The patch that this nanobody covered on a bacterial methylated-DNA--[protein]-cysteine S-methyltransferase consisted of a helix, bearing leucines, a valine and an arginine, and the loops nearby. All structures and binding effects described here were computed, and none was measured in a laboratory.

The target sequence: MVSYQRIYRVVRRIPQGRVATYGQVASLAGLAGHARQVGYALHALPDGTIVPWHRVVNAAGRISARATPGGDLVQRLLLEREGIRLDARGRVSLDQVRWKPRARVGAG

The starting nanobody: EVQLVESGGGQVETGGSLRLSCQASGSNLNLLLMAWFRQRPGKEREFVATIWGDDDSTTYGSSVKGRFTISRDNAKSTVYLQMNSLKPEDTAVYYCYAYSYGTESWGQGTQVTVSS

Computed backbone of the complex, before any changes:
Amino acid sequence: MVSYQRIYRVVRRIPQGRVATYGQVASLAGLAGHARQVGYALHALPDGTIVPWHRVVNAAGRISARATPGGDLVQRLLLEREGIRLDARGRVSLDQVRWKPRARVGAG
Amino acid sequence: EVQLVESGGGQVETGGSLRLSCQASGSNLNLLLMAWFRQRPGKEREFVATIWGDDDSTTYGSSVKGRFTISRDNAKSTVYLQMNSLKPEDTAVYYCYAYSYGTESWGQGTQVTVSS
């Protein structure tokens, strides 16, 4: 699962109090255009994971709708604990809270 | 593995009070949070209140804020929900919930019925 490990490494870099979109994570993992693969990788995370999957949202800034009871509510609780406000529809303000990582590669 | 057992449900008149308890037991009780959820008739399960394991900070759902209080007894791994000024719309099955690092546990639920 080489691409999953790249995705997890990117997600681990998202700071507390910030979010990234699925597309942003995909691009930083070298999988530009493959945002669906990020969703698959996060779904595959084992119980007890320390990967901060809750910090990944869709392009509209909305937390995921999950079929399991309480799944989207847990993501909301985790984000609100970090000081991120969500509206009634589960959206964050990407202008205010989106992670803006520094350039990964120097001049060259 | 964490097991959760709720108690304290019952029937009460509008304006009354009830106190729910949730006792956690198991091999690892270092929980990140404990919470109460409820499911009203015909509705999806919804958040009521949470208490965080590291500093006892609390968060409430908007429909219960100011009327419900979540608290914890650190010595017994028990979480309480004090429900005051009860309304008929508070009628629901109340579920205890615990979360620790991607692992979640639910209690079986306790019925609260608020009659007019």

Numbering runs sequentially along each chain, without an antibody scheme. At the outset, binder framework residues Phe37 and Phe47 rested on target Leu73 and Leu77. The binder's second recognition loop, CDR2, surrounded target Arg81, while its third, CDR3, reached target Val74, Leu78 and Gly48.

Each candidate was made from the best design so far, the reference, and compared with it. Substituted residues are always the binder's, and the residues they touch are the target's.

The first candidate had tryptophan in place of Asp55, which formed a salt bridge with Arg81, and glycine in place of Tyr101, whose backbone hydrogen-bonded to Gly48 and Thr49. Put simply, the binder was predicted to stick about as before, and the reference stayed. Neither new residue held a steady contact, and binder Asp54 lost its salt bridge too. New packing elsewhere, on target Gly70, Leu73 and Leu77, may have compensated.

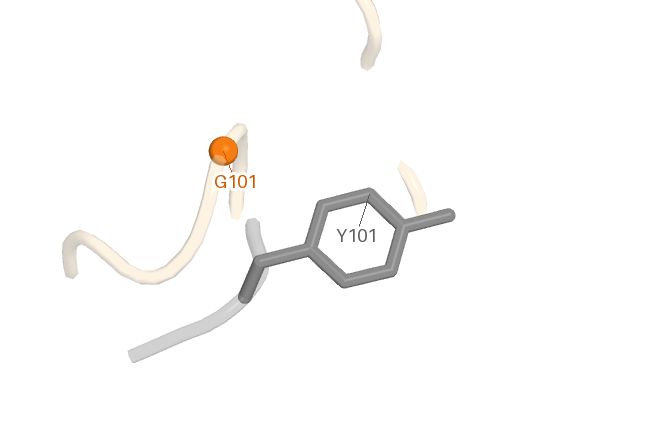
Glycine (orange) in place of Tyr101 (gray), with no target residue, otherwise blue, close enough to draw. Dashes in these pictures mark polar contacts in a single prediction; some don't hold up in repeat predictions, and the text doesn't count them.

Next came methionine in place of Leu32, which grazed Leu78, tyrosine in place of Asp54, which paired with Arg81, and phenylalanine in place of Tyr101, beside Gly48 and Thr49. Given these, the binder was expected to bind worse, and they were dropped. It could not be placed reliably, though losing an acid opposite Arg81 may have contributed.

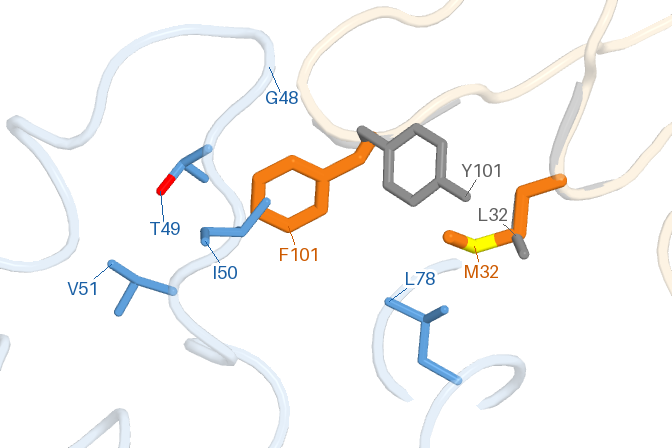
Phenylalanine in place of Tyr101 and methionine in place of Leu32, overlaid near target Gly48, Thr49 and Leu78.

Another candidate put phenylalanine in place of Leu32, near Leu78, arginine in place of Tyr97, on Val74, and threonine in place of Tyr99, on Val74 and Leu78. For predicted binding, the set was detrimental. Its pose was uncertain, but charged or small polar side chains plausibly covered this greasy helix poorly.

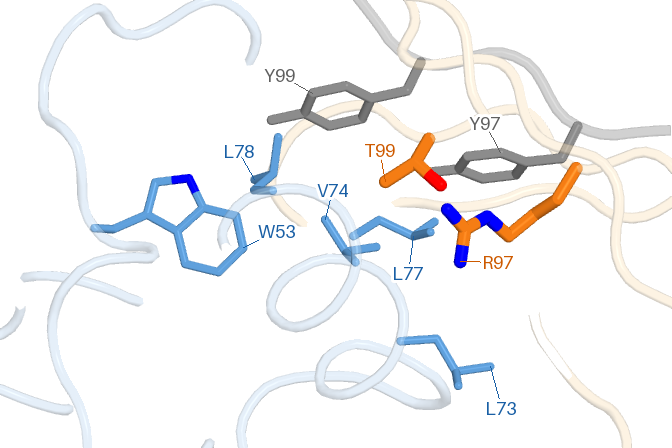
Threonine in place of Tyr99 and arginine in place of Tyr97, with target Trp53, Val74 and Leu78.

The fourth carried glutamate in place of Tyr101, bonded to Gly48 and Thr49, and histidine in place of Thr103, which brushed Asp47 and Gly48. This variant was predicted to bind better and became the reference. Glu101 leaned on Ile50, while His103 lay against Leu45 and Asp47 and hydrogen-bonded to the backbone of Pro46 and Thr49. Binder Gly102 also gained a backbone bond to Trp53. Histidine's ring can both pack and bond, which may have helped, although neither substitution was tested alone.

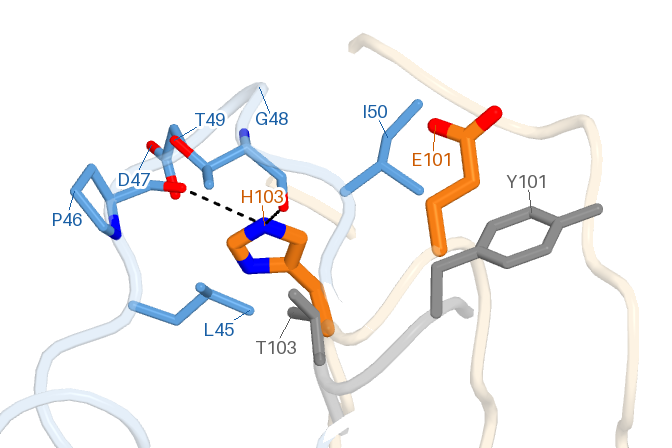
Histidine in place of Thr103 and glutamate in place of Tyr101, along target Leu45 to Ile50.

Then came proline in place of Asp55, aspartate in place of Gly102 and glutamine in place of Glu104. The old acids had paired with Arg81 and Arg66, respectively, and the glycine with Trp53. With these, modelling suggested, the binder might well bind far less avidly. No dependable pose emerged; giving up both salt bridges was one possible cause.

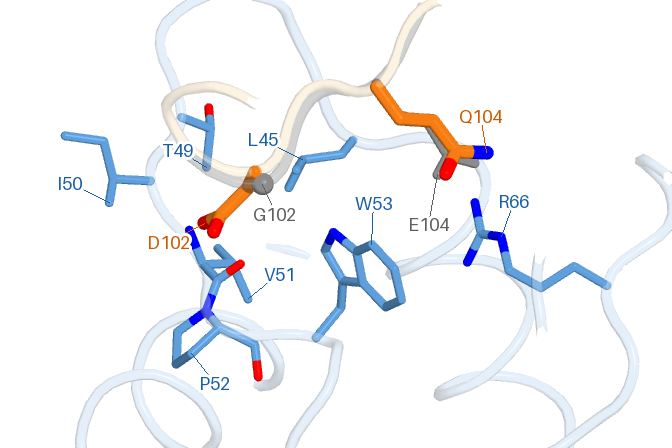
Aspartate in place of Gly102 and glutamine in place of Glu104, overlaid near target Trp53 and Arg66.

The sixth candidate had isoleucine in place of Leu32, now without a steady partner, threonine in place of Tyr97, on Val74, and glycine in place of Glu101, on Ile50. In short, these made the modelled binder stick far more tightly, and it became the reference. Ile32 and Thr97 only skimmed the helix, while Gly101 bonded backbone to backbone with Gly48. The pose shifted, bringing binder Leu33 and Phe37 onto Leu77 and binder Arg45 onto Leu73, at the expense of some earlier packing. Smaller side chains may have let the nanobody settle better.

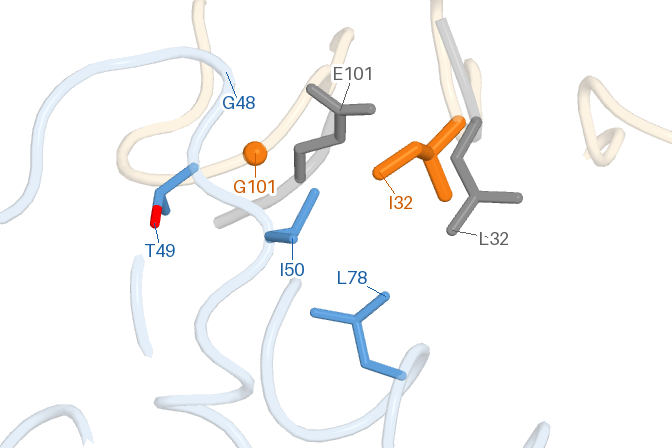
Glycine in place of Glu101 and isoleucine in place of Leu32, with target Gly48, Ile50 and Leu78.

The seventh put isoleucine in place of Leu33, on Leu77, glutamate in place of Asp54, paired with Arg81, and lysine in place of Ser57, just within reach of that arginine. So altered, the binder was expected to bind far worse. Its contacts were unresolved, but lysine's positive charge may have been unwelcome beside Arg81.

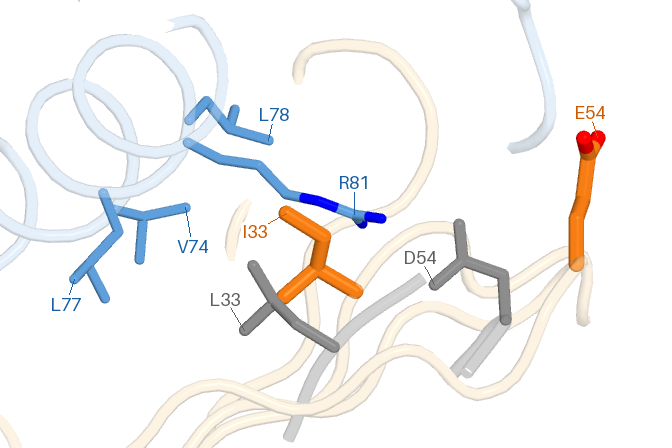
Isoleucine in place of Leu33 and glutamate in place of Asp54, with target Leu77 and Arg81.

In CDR3 came tyrosine in place of Gly101, arginine in place of Gly102 and asparagine in place of Glu104. The glycines had bonded to Gly48 and Trp53, and the glutamate to the Gly71 backbone while touching Val74. For computed binding, this was highly detrimental. Tyr101 met Gly48, Arg102 met His43 and Asn104 stayed on Val74, but those hydrogen bonds were gone. Packing alone apparently could not replace them.

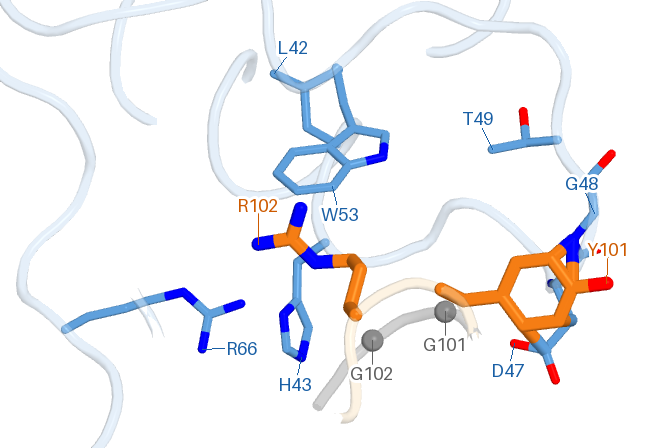
Arginine in place of Gly102 and tyrosine in place of Gly101, with target His43, Gly48 and Trp53.

The ninth had serine in place of Asp54 and glutamate in place of Asp55, both partners of Arg81, plus serine in place of Gly102, bonded to Trp53. This variant was predicted to bind far worse. No trustworthy pose was found, leaving disturbed charge pairing with Arg81 as a guess.

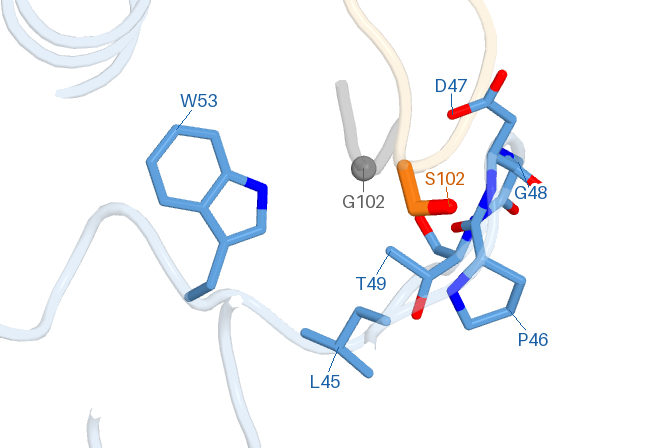
Serine in place of Gly102, overlaid near target Leu45 and Trp53.

Next was tryptophan in place of both Leu33, which touched Leu77, and Asp54, which paired with Arg81. With this pair, the binder might well bind far less avidly, by prediction. Its position was unclear, but the large rings may have crowded the helix while removing a complementary charge.

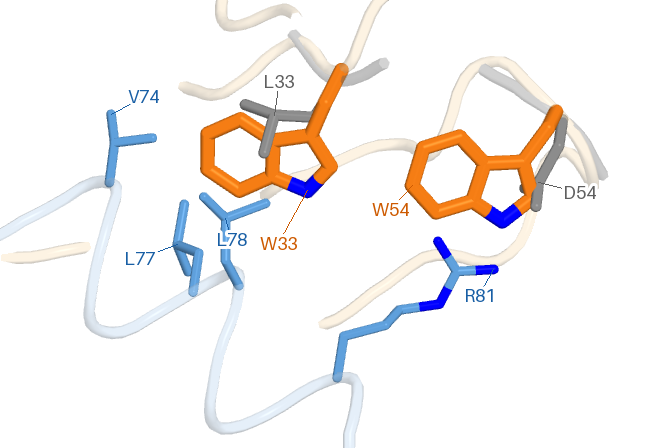
Tryptophan in place of Leu33 and Asp54, overlaid near target Leu77 and Arg81.

The eleventh candidate carried glycine in place of Ser57, at the fringe of Arg81, and alanine in place of Gly101, bonded to Gly48. Put simply, the binder was predicted to stick far less tightly. There were no reliable contacts to explain why such small changes cost so much.

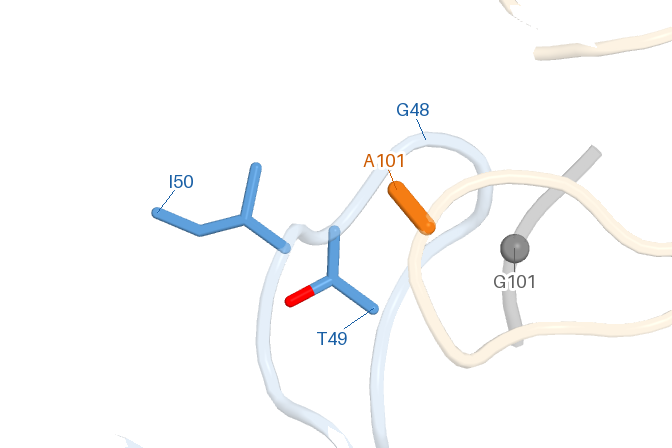
Alanine in place of Gly101, with target Gly48, Thr49 and Ile50.

The twelfth had tyrosine in place of Ser57, valine in place of Thr97 and aspartate in place of Ser100, which had lightly touched Arg81, Val74 and Gly48, respectively. Given these, the binder was expected to bind far worse. Without a firm pose, repulsion between the new aspartate and target Asp47 remained only a possibility.

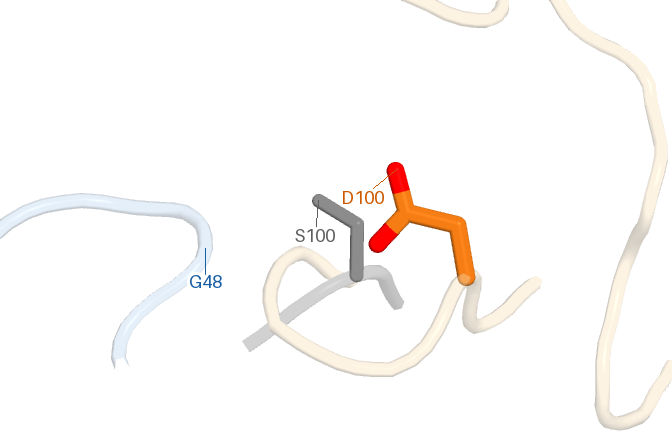
Aspartate in place of Ser100, with target Gly48.

Another put arginine in place of Tyr99, which covered Trp53, Val74 and Leu78, asparagine in place of Gly101, bonded to Gly48, and tyrosine in place of His103, bonded to His43 and Asp47. For predicted binding, the combination was severely detrimental. The binder's placement was doubtful, though burying a charge among hydrophobic residues would probably be costly.

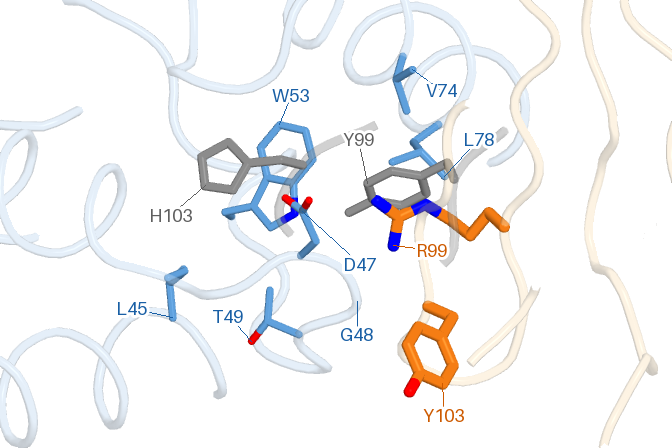
Arginine in place of Tyr99 and tyrosine in place of His103, with target Asp47, Trp53 and Val74.

The fourteenth carried leucine in place of Tyr99, arginine in place of Gly102 and serine in place of Glu104. The tyrosine and glycine had hydrogen-bonded to Trp53, and the glutamate to Gly71. This variant was predicted to bind better and became the reference. Leu99 kept the packing against Trp53, Val74 and Leu78, and Ser104 touched Val74. Arg102 lay along Leu42, Leu45 and Trp53 and bonded to the Leu42 backbone, a good use of its long chain and polar tip. Binder Gly101 switched its backbone bond from Gly48 to Trp53. Since the same arginine had appeared in the eighth candidate, its value probably depended on its neighbors.

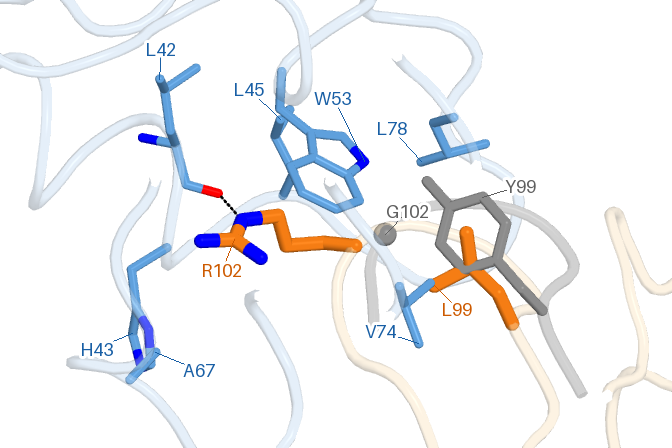
Arginine in place of Gly102 and leucine in place of Tyr99, with target Leu42, Leu45, Trp53 and Val74.

Then came arginine in place of Leu33 and isoleucine in place of Thr97, both marginally touching Val74, with phenylalanine in place of Trp52, which spanned Leu77, Leu78 and Arg81. With these, the modelled binder might well bind far less avidly. No convincing pose resulted; a smaller ring and an added charge may have suited the helix poorly.

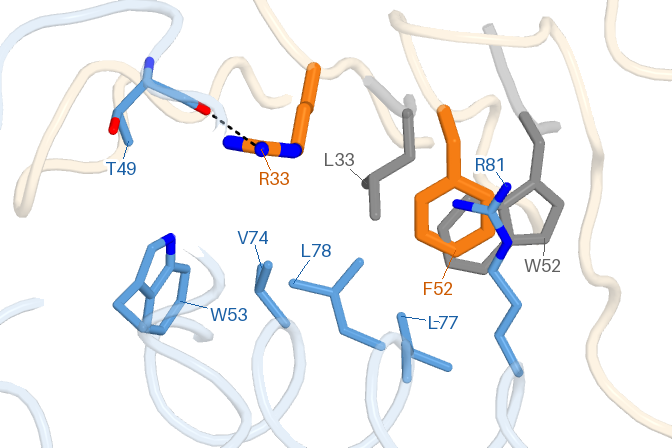
Phenylalanine in place of Trp52 and arginine in place of Leu33, with target Leu77, Leu78 and Arg81.

The sixteenth had aspartate in place of Trp52, on that same stretch of helix, and histidine in place of Gly101, bonded to Trp53. In plain terms, the binder was predicted to stick far less tightly. Its contacts could not be established, but aspartate could hardly have covered the leucines as tryptophan did.

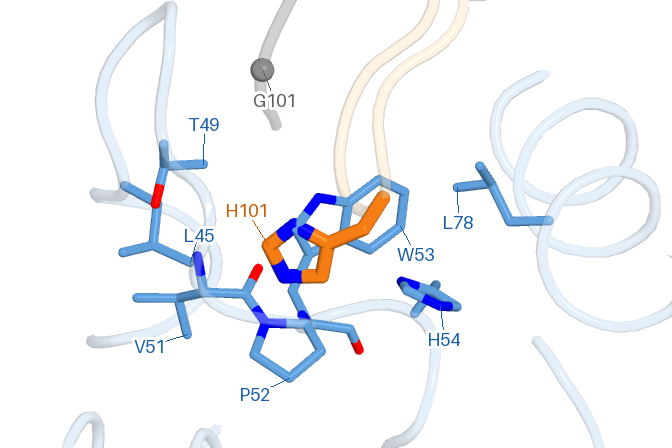
Histidine in place of Gly101, overlaid near target Thr49 and Trp53.

The next candidate put tyrosine in place of Leu99, on Trp53, Val74 and Leu78, alanine in place of Arg102, on Leu42, Leu45 and Trp53, and threonine in place of His103, on His43. Given these, the binder was expected to bind far worse. Tyr99 regained its bond to Trp53 and Thr103 bonded to Asp47, but Ala102 reached only Leu45. Losing the hold on Leu42 and His43 likely outweighed the gains.

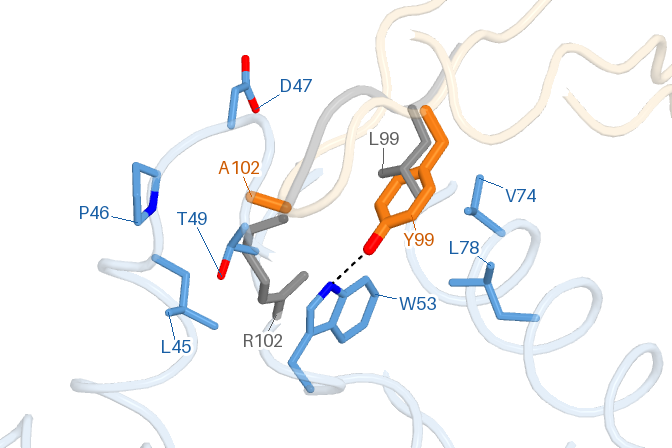
Alanine in place of Arg102 and tyrosine in place of Leu99, with target Leu45, Trp53 and Val74.

Another had tryptophan in place of Leu99, between Trp53 and the helix, and tyrosine in place of Ser100, hydrogen-bonded to Asp47 and Gly48. For computed binding, the pair was strongly detrimental. Trp99 lay on Gly70, Gly71 and Val74, away from Trp53 and Leu78, while Tyr100 merely leaned on Asp47. Binder Phe37, Arg45 and Gly101 also lost contacts, suggesting that the bulk unsettled the wider interface.

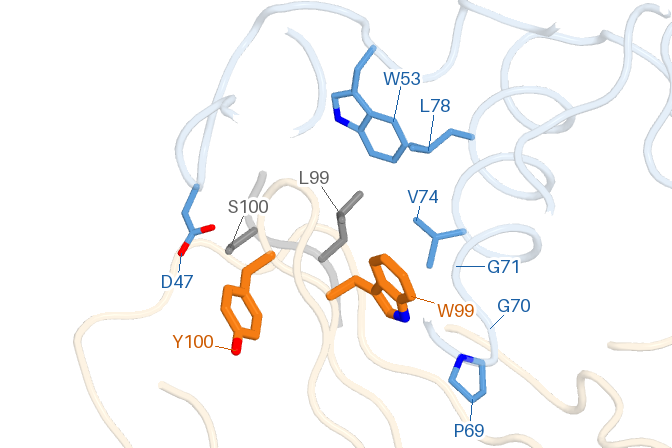
Tryptophan in place of Leu99 and tyrosine in place of Ser100, with target Asp47, Gly70 and Val74.

The nineteenth carried serine in place of Gly101, bonded to Trp53, and alanine in place of Ser104, on Val74. This variant was predicted to bind worse. Both contacts survived and Ser101 added a bond to Asp47, but binder Ser100 lost its backbone pairing with Gly48, perhaps reflecting a less favorable loop shape.

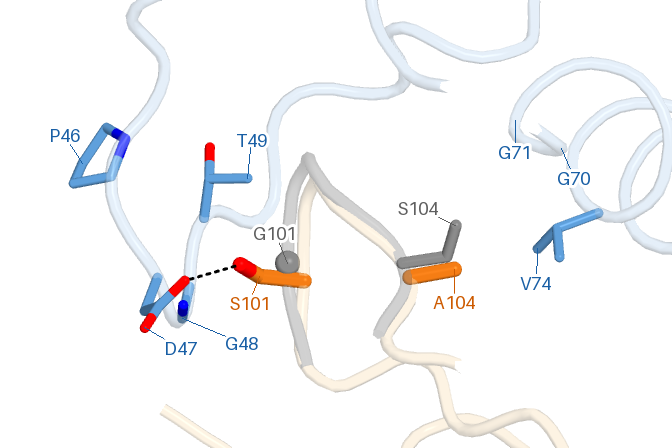
Serine in place of Gly101 and alanine in place of Ser104, with target Asp47, Gly48 and Val74.

The best design overall was the fourteenth candidate, which had a confidently modelled interface and was predicted to bind far better than the start. It had accumulated Ile32, Thr97, Leu99, Gly101, Arg102, His103 and Ser104.

Its sequence: EVQLVESGGGQVETGGSLRLSCQASGSNLNLILMAWFRQRPGKEREFVATIWGDDDSTTYGSSVKGRFTISRDNAKSTVYLQMNSLKPEDTAVYYCTALSGRHSSWGQGTQVTVSS

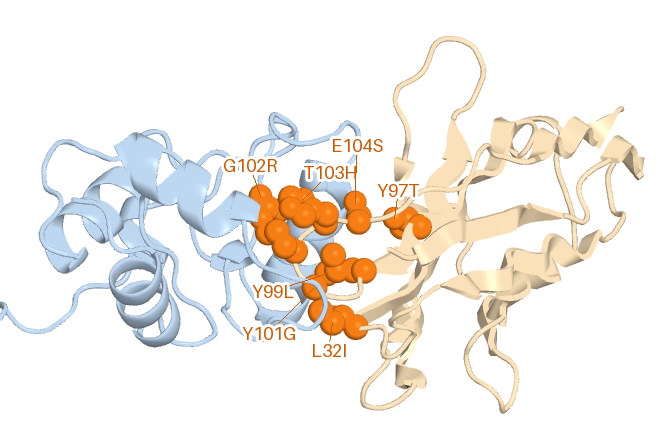
The final complex, with the target pale blue, the binder pale orange and side chains that differ from the start as orange spheres.

On this target, the predictions favored hydrophobic cover for the helix: binder Phe37, Phe47, Trp52 and Trp106 over target Leu73, Leu77 and Leu78, and leucine at binder position 99 between target Trp53, Val74 and Leu78. Opposite target Arg81, they favored keeping binder Asp54, Asp55 and Ser57, although one candidate lost the salt bridges without a net penalty. In CDR3, they favored small residues at 100 and 101 for backbone bonding, followed by arginine and histidine reaching target Leu42 and His43.

They argued against new charges facing the hydrophobic patch, shrinking binder Trp52 and adding bulk at binder positions 99 to 101. Because the substitutions always came in groups, these preferences are best read as a combination that fitted together, with each part's share uncertain.